# Fitting a minibinder to a bacterial RES domain protein

How does a small helical protein hold on to a surface that is part oily and part charged? Our target, a bacterial RES domain-containing protein, offers leucines, tyrosines and exposed backbone, interspersed with arginines and a run of acidic residues. A binder has to cover the nonpolar groups while compensating any polar group that it takes away from water.

The target sequence is: MRVYRISKAVHVATALSGQGAALYAGRWKSRGVRLAYMAGSAALAMLELLVHVDKEDAPTGLRLLSYELPDDAVQPLHALPPGWSALPYSPAVQAVGDRWIASGRSLALRVPSAVARHESNVLVNPGHARFAEIALVADETLTLDARLFA

We start from this 66-residue minibinder: MRYLSARLRRFFRRNPERAFRLARNFAYLSGAEDIPSPEEFLRALEEDPEYAAEFEREFEEYLRRR

Backbone model:
Amino acid sequence: MRVYRISKAVHVATALSGQGAALYAGRWKSRGVRLAYMAGSAALAMLELLVHVDKEDAPTGLRLLSYELPDDAVQPLHALPPGWSALPYSPAVQAVGDRWIASGRSLALRVPSAVARHESNVLVNPGHARFAEIALVADETLTLDARLFA
Amino acid sequence: MRYLSARLRRFFRRNPERAFRLARNFAYLSGAEDIPSPEEFLRALEEDPEYAAEFEREFEEYLRRR
């Protein structure tokens, strides 16, 4: 399975570490929990970037990172809490990621995207025994079309 | 914000909305799932000196382009 993250050159080496994510709570986990958030497609990675970064001070120097995971290392989320896509983030949804990390059940967990309903994000557990099986297969300069900011 | 340079602290005082827009970009591009609140970002800078140093380096580069 191929997964994607947009980053900057200085963060490429730590893109899978989960250190930046651990500083904050998110939709799928509590604060202090390390995990890496990946998109299931390059187009979704771009949409996720566009909803999170500020357009008035648009970032430059972007890299599109592509990783390959073994297909059998990725489990789908089977039980989706009602209202999972709402804001503010639900403790019940955060507990999903917290329990998944603590369990060590899989290297990765495929979850729905709140940004693109029929698309998936992929959560990666950097502490998993199979972590070394992840391969960075591409690191490309990304220039966003200016019409995305008009 | 004792881990931040005087220049960065001055920028935050003078330009609070712009400072937090830049902080949000930095947080996301360094691995956060979503944008933090101003309080969450300032807490992260105080709790993690290496994170604060990374932010300062990127902010100094931003200022050079302006």
């Amino acid at each position: 399975m191929r997964v994607y993250r947009i980053s900057k050159a200085v963060h490429v080496a730590t893109a899978l570490s989960g250190q930046g994510a651990a500083l904050y709570a998110g939709r799928w986990k509590s604060r202090g929990v390390r995990l890496a958030y990946m998109a299931g497609s390059a187009a979704l990675a771009m949409l996720e970037l566009l909803v999170h970064v500020d357009k008035e001070d648009a970032p430059t120097g972007l890299r599109l990172l592509s990783y390959e995971l073994p297909d059998d290392a990725v489990q789908p989320l089977h039980a989706l809490p009602p209202g999972w896509s709402a804001l503010p983030y639900s403790p019940a949804v955060q507990a999903v990621g917290d329990r998944w990390i603590a369990s060590g059940r899989s290297l990765a967990l495929r979850v729905p995207s709140a940004v693109a309903r029929h698309e998936s994000n992929v959560l990666v557990n950097p502490g998993h025994a199979r972590f070394a099986e992840i391969a960075l297969v591409a690191d490309e300069t990304l220039t966003l079309d200016a019409r995305l900011f008009a | 914000m004792r881990y931040l340079s005087a220049r960065l602290r001055r920028f935050f005082r003078r330009n609070p909305e712009r400072a937090f827009r830049l902080a949000r970009n930095f947080a996301y591009l360094s691995g956060a799932e979503d944008i933090p609140s101003p309080e969450e970002f300032l807490r992260a800078l105080e709790e993690d000196p290496e994170y604060a140093a990374e932010f300062e380096r990127e902010f100094e580069e931003y200022l050079r382009r302006r």

Every structure and binding outcome here is computed, and none is measured.

In the starting model, the binder's second helix lies against target R5 through K8, L49 and H52. The loop that follows and the third and fourth helices gather around target Y24. Each mutant is compared with its parent, the best design so far, and the positions we change are always the binder's.

## 1. Positions 29 and 65

We begin with L to A at position 29 and R to L at position 65. Binder L29 nestles among target I6, S7, K8, P59 and L62, with a backbone hydrogen bond to S7, while binder R65 only grazes target T60.

Predicted binding is reduced, so we keep the parent. Alanine reaches only target K8, and binder Y28 loses its backbone hydrogen bond to target R5. The new leucine makes no lasting contact. Lost packing at position 29 is the likelier cause, though the changes come together.

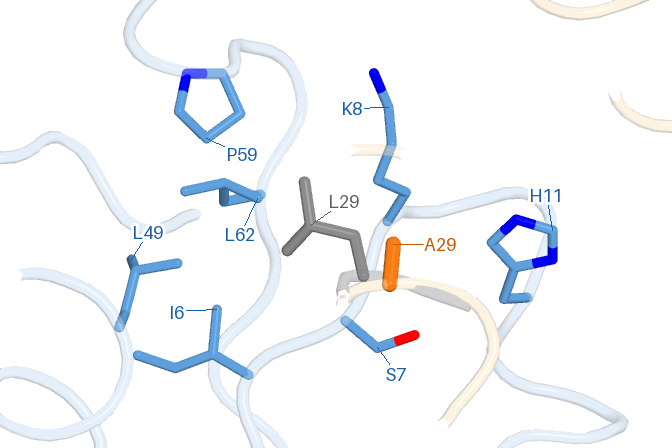
L to A at position 29, with the old side chain gray, the new one orange, and target residues including S7, K8, P59 and L62 blue. Throughout, dashed lines are the polar contacts of just the one model drawn; the text goes by what most predictions agree on, which may be fewer bonds.

## 2. Position 34

Next comes D to G at position 34, in the loop after the second helix. The aspartate touches and hydrogen-bonds to target H52 and Y89.

The modelled interaction gets stronger, and this mutant becomes the parent. Glycine hardly reaches either partner, but binder Y28 now meets target V53, and binder E33 meets target W28. Perhaps a more flexible loop lets these neighbours settle in, outweighing the lost hydrogen bonds.

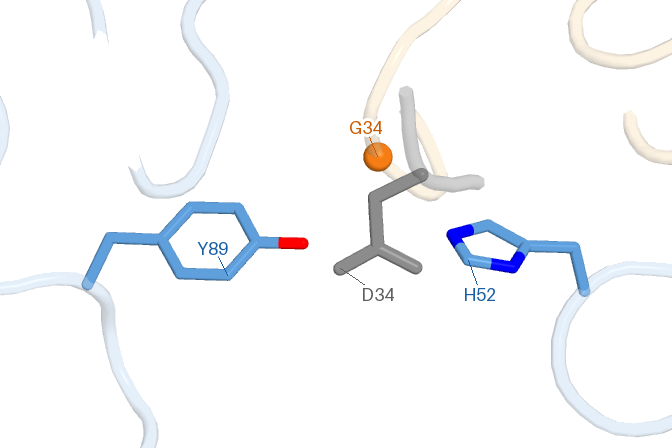
D to G at position 34, beside target H52 and Y89.

## 3. Position 28

Now consider Y to E at position 28. This second-helix tyrosine rests against target R5, L49, H52 and V53, and its backbone bonds to R5.

The change is predicted to weaken binding greatly, and we discard it. Glutamate only brushes target E48, L49 and H52, while binder L29 and S30 let go of target S7 and H11, respectively. We have probably paid twice, removing a broad ring and placing a negative charge near another.

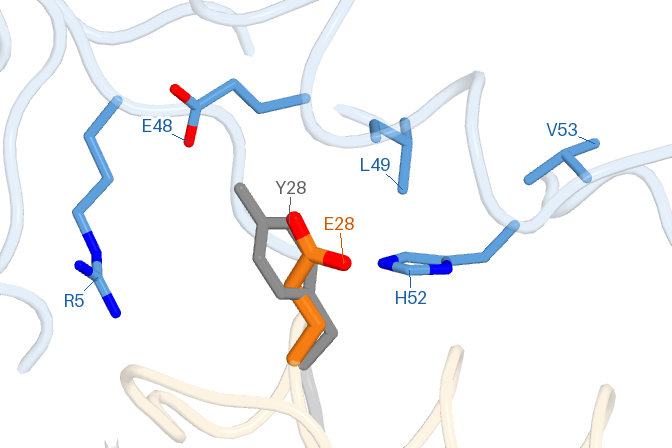
Y to E at position 28, with target R5, E48, L49, H52 and V53.

## 4. Positions 27, 32 and 58

This mutant combines A to M at position 27, A to D at position 32 and E to A at position 58. Both alanines touch target Y24, and binder A32 bonds through its backbone to target R5. The glutamate skims target K8, V10 and H11.

Predicted binding is sharply reduced, and the parent stays. The binder can no longer be placed reliably, so we have no contacts to read. Crowding or buried charge beside target Y24 is plausible, but no single change is isolated.

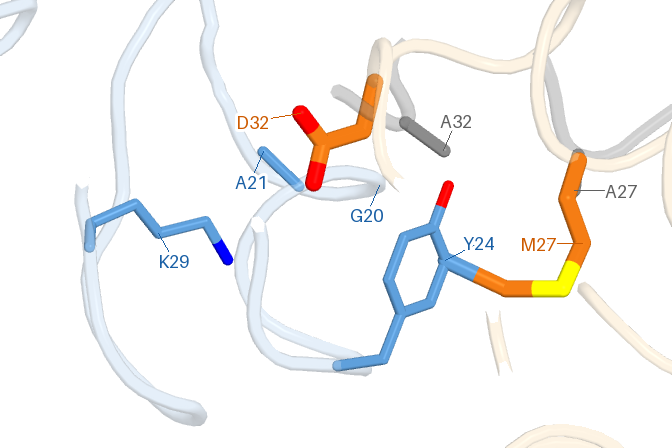
A to D at position 32 and A to M at position 27, near target G20, A21, Y24 and K29.

## 5. Positions 29 and 66

Here we have L to Y at position 29 and R to D at position 66. The leucine contacts target S7, K8, P59 and L62, and the terminal arginine forms a salt bridge with target D57.

Predicted binding is essentially unchanged, so neither change is kept. Tyrosine preserves the backbone bond to target S7 and trades target P59 for H11, L49 and V53, while the salt bridge disappears. A large ring seems tolerable here, although gains and losses may cancel.

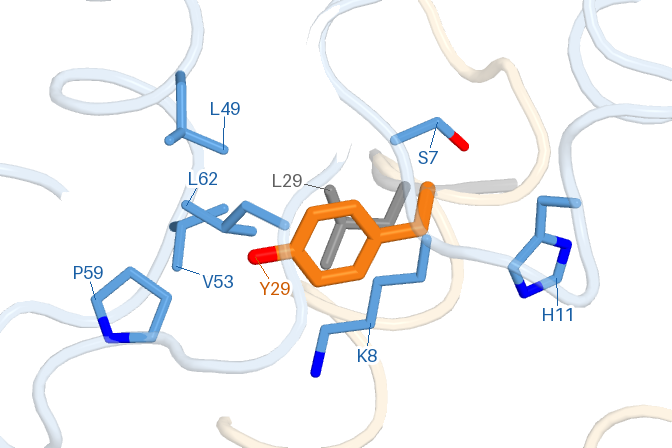
L to Y at position 29, among target S7, K8, H11, L49, V53, P59 and L62.

## 6. Positions 27, 41 and 58

Take A to M at position 27, F to D at position 41 and E to D at position 58. The alanine lies against target Y24, which the phenylalanine just reaches. The glutamate lightly touches target K8, V10 and H11.

The modelled interaction gets much weaker, and we retain the parent. No dependable arrangement emerges. Methionine at position 27 is again a suspect, but putting a charge in place of phenylalanine could also disturb the binder's own fold.

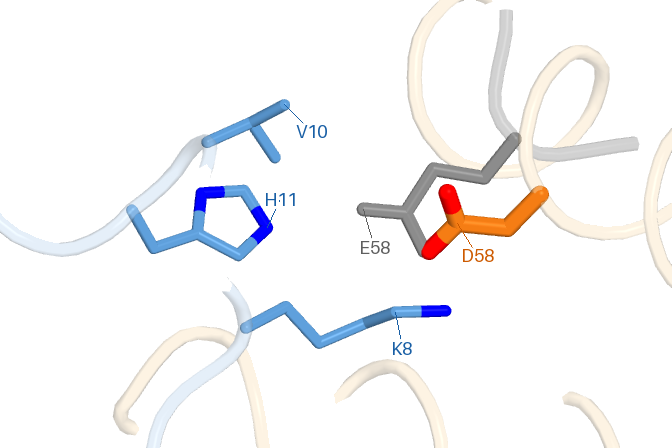
E to D at position 58, near target K8, V10 and H11.

## 7. Position 40

What about E to W at position 40? This third-helix glutamate leans on target Y24.

Predicted binding is greatly reduced, so the glutamate stays. The mutant's placement is uncertain, and contacts cannot explain the loss. One might expect two aromatic rings to stack, but tryptophan may simply be too bulky for this space.

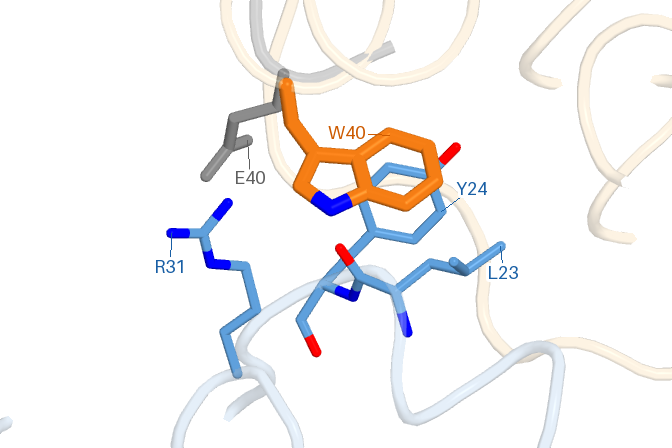
E to W at position 40, with the mutant laid onto the parent's pose beside target L23, Y24 and R31.

## 8. Positions 29, 30 and 32

We turn to L to T at position 29, S to R at position 30 and A to D at position 32. The leucine sits against target S7, K8, P59 and L62, the serine against target H11, and the alanine against target Y24, with its backbone bonded to target R5.

Together they are predicted to weaken binding severely, and none is kept. The model finds no trustworthy binding position. Lost nonpolar surface, added bulk and a poorly accommodated charge could each contribute.

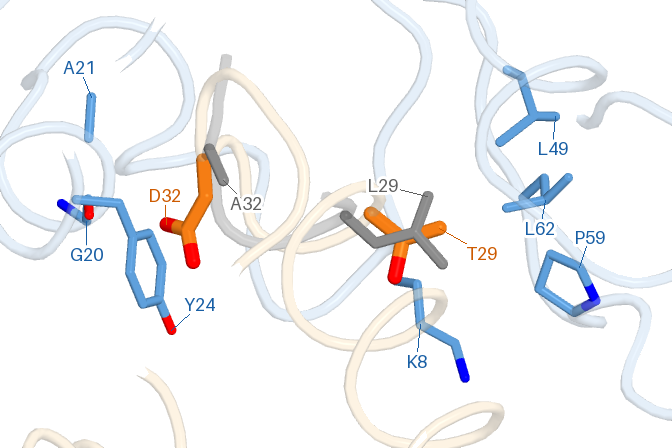
L to T at position 29 and A to D at position 32, with target residues including K8, A21, Y24 and L62.

## 9. Positions 28, 31 and 51

Now we make Y to W at position 28, G to V at position 31 and Y to W at position 51. Binder Y28 covers target R5, L49, H52 and V53, and the glycine bonds backbone to backbone with target A21. Binder Y51 touches target L23 and Y24, hydrogen-bonding to the latter.

The modelled interaction gets far weaker, leaving the parent in place. With no reliable geometry we can only speculate: every change adds bulk, and valine also restricts the backbone shapes that glycine allows.

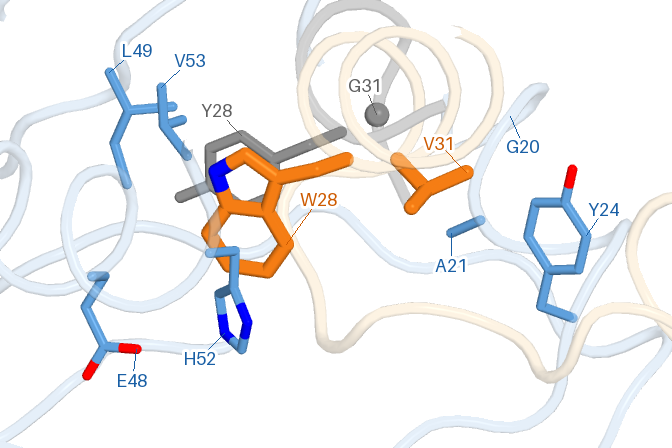
Y to W at position 28 and G to V at position 31, with target residues including A21, Y24, L49 and H52.

## 10. Position 29

This mutant carries L to N at position 29. Recall that the leucine contacts target S7, K8, P59 and L62.

Predicted binding is reduced, and we keep leucine. Asparagine holds only target K8, and binder Y28 loses its grip on target R5. Since the two side chains are similar in size, this single change suggests that nonpolar character matters here.

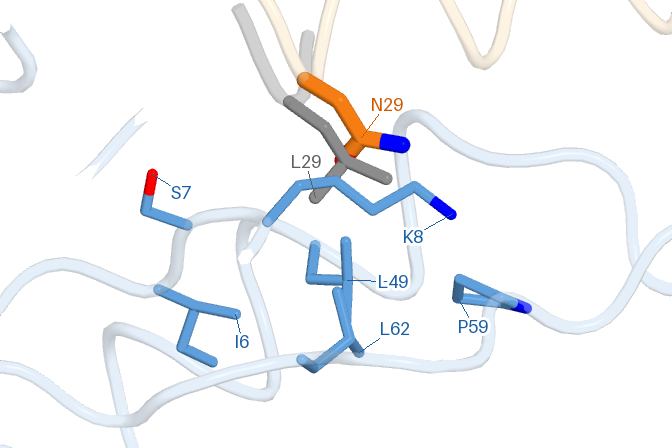
L to N at position 29, among target I6, S7, K8, L49, P59 and L62.

## 11. Positions 30 and 54

Consider S to T at position 30 with E to A at position 54. The serine rests on target H11, which the glutamate only brushes.

The pair is predicted to strengthen binding and gives us a new parent. Threonine keeps the histidine contact, and alanine has no steady partner. Binder R21 gains packing against target D57, and binder R24 engages target V53, though backbone bonds from binder G31 and A32 are lost. A small shift of the second helix may help, but neither change can claim the credit.

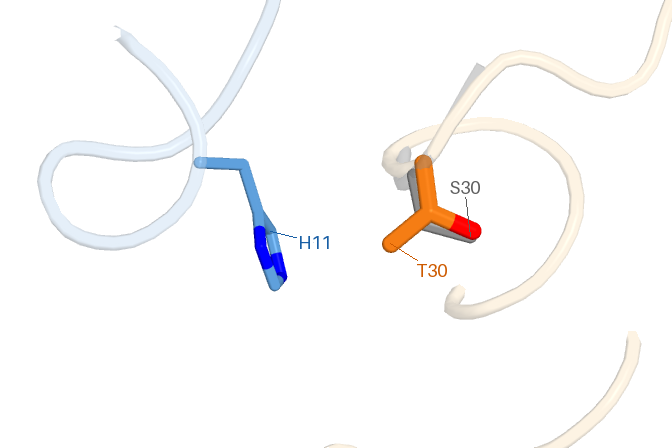
S to T at position 30, beside target H11.

## 12. Positions 26, 35 and 44

Here come F to Y at position 26, I to L at position 35 and A to E at position 44. The phenylalanine grazes target H11, the isoleucine meets target H52, and the alanine sits against target L23 and Y24.

Predicted binding is strongly reduced, so the parent stands. Glutamate forms a salt bridge with target R31, leucine contacts target Y24 instead of H52, and tyrosine remains peripheral. Binder R24 also loses its hydrogen bonds to the target backbone. A new salt bridge apparently cannot offset the disturbed fit.

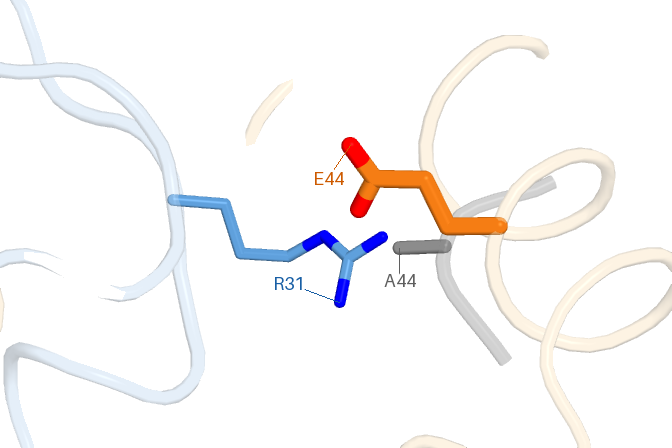
A to E at position 44 near target R31, with the parent laid onto the mutant's pose.

## 13. Positions 22, 29 and 34

We combine L to K at position 22, L to Y at position 29 and G to N at position 34. Binder L22 just reaches target D57, binder L29 contacts target S7, K8, P59 and L62, and the glycine skims target H52 and Y89.

The modelled interaction gets weaker, and we set this mutant aside. Lysine pairs with target D57, but binder R21 loses that same partner. Asparagine bonds to target Y89, and tyrosine again reaches target L49 and V53. Competition for the aspartate or lost loop flexibility may be responsible.

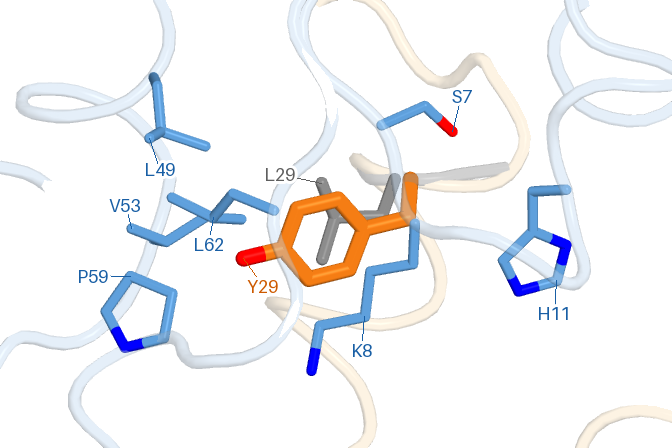
L to Y at position 29, with target residues including S7, K8, L49, V53 and L62.

## 14. Positions 15, 26 and 41

Next are N to D at position 15, F to A at position 26 and F to I at position 41. The asparagine has no regular target contact, and the phenylalanines only graze target H11 and Y24, respectively.

Predicted binding is improved, and all three changes go forward. None of the new residues contacts the target consistently. Yet the backbones of binder A32 and I35 gain bonds to target R5 and Y89, and binder R57 meets target V10, while binder R24 loses contacts. The effect looks indirect, perhaps through repacking of the binder's helices.

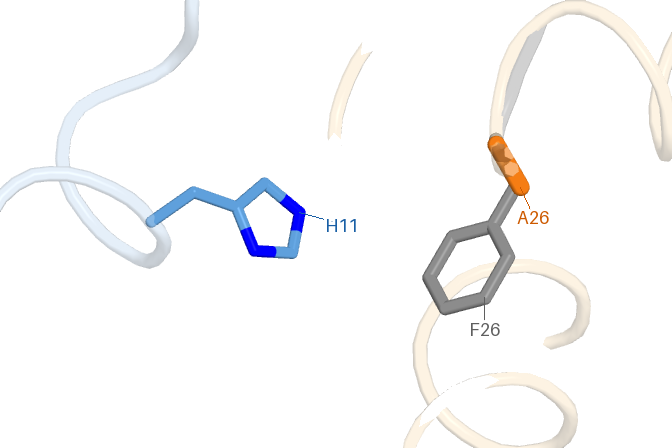
F to A at position 26, near target H11.

## 15. Positions 21 and 27

Now take R to T at position 21 and A to Y at position 27. The arginine touches target D54 and forms a salt bridge with target D57. The alanine lies against target Y24.

These changes are predicted to weaken binding substantially, and both are dropped. Threonine still touches the first aspartate but cannot form the bridge. Tyrosine contacts target Y24, while binder A32 loses that contact and binder I35 leaves target H52. Lost charge pairing and crowding are both plausible.

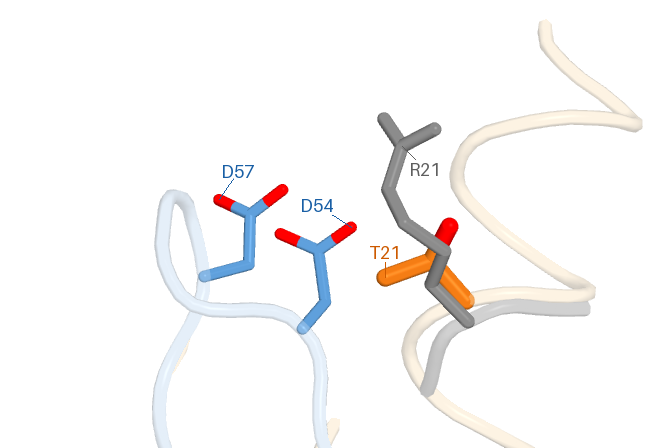
R to T at position 21, beside target D54 and D57.

## 16. Positions 40 and 61

This mutant pairs E to W at position 40 with E to T at position 61. Binder E40 rests on target Y24. Binder E61, in the fourth helix, forms a salt bridge with target K8 and hydrogen-bonds to target T60.

The modelled interaction gets much weaker, and the parent remains. The binder has no well-defined placement. Tryptophan did comparable damage alone in mutant 7, so we cannot tell what the change at position 61 costs.

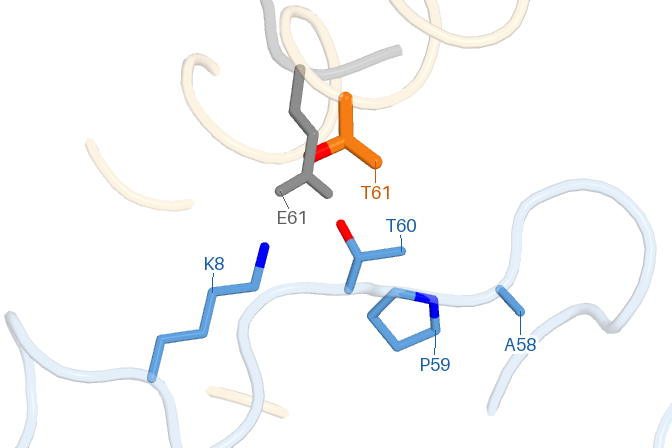
E to T at position 61, with target K8, A58, P59 and T60.

## What this target wants

The best design is mutant 14: MRYLSARLRRFFRRDPERAFRLARNAAYLTGAEGIPSPEEILRALEEDPEYAAAFEREFEEYLRRR

It carries D15, A26, T30, G34, I41 and A54. Its predicted binding is greatly improved over the start, and its interface is modelled with confidence.

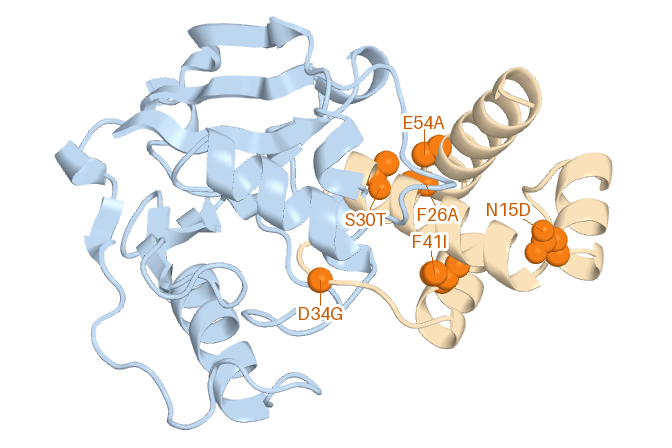
The whole final complex, with the target pale blue, the binder pale orange, and side chains that differ from the start as orange spheres.

The predictions favor tyrosine at binder position 28, against target L49 and H52, and a large, mostly nonpolar residue such as leucine at position 29. Their backbones bond to target R5 and S7. Around target Y24, the best model keeps small alanines at binder positions 27, 32 and 44, along with binder E40 and Y51. At the edges, it pairs binder R18 and R21 with target D57, binder E47 with target R31, and binder E58 and E61 with target K8. Only positions 28, 29, 34 and 40 are changed alone, so the other preferences are less certain.

The predictions also favor glycine at position 34, and they disfavor an acid at 28, small or polar residues like alanine and asparagine at 29, and tryptophan at 40. Added bulk or charge around target Y24 looks risky. Above all, judge the whole interface: a mutant can gain a salt bridge and lose predicted binding, or give up hydrogen bonds and improve it.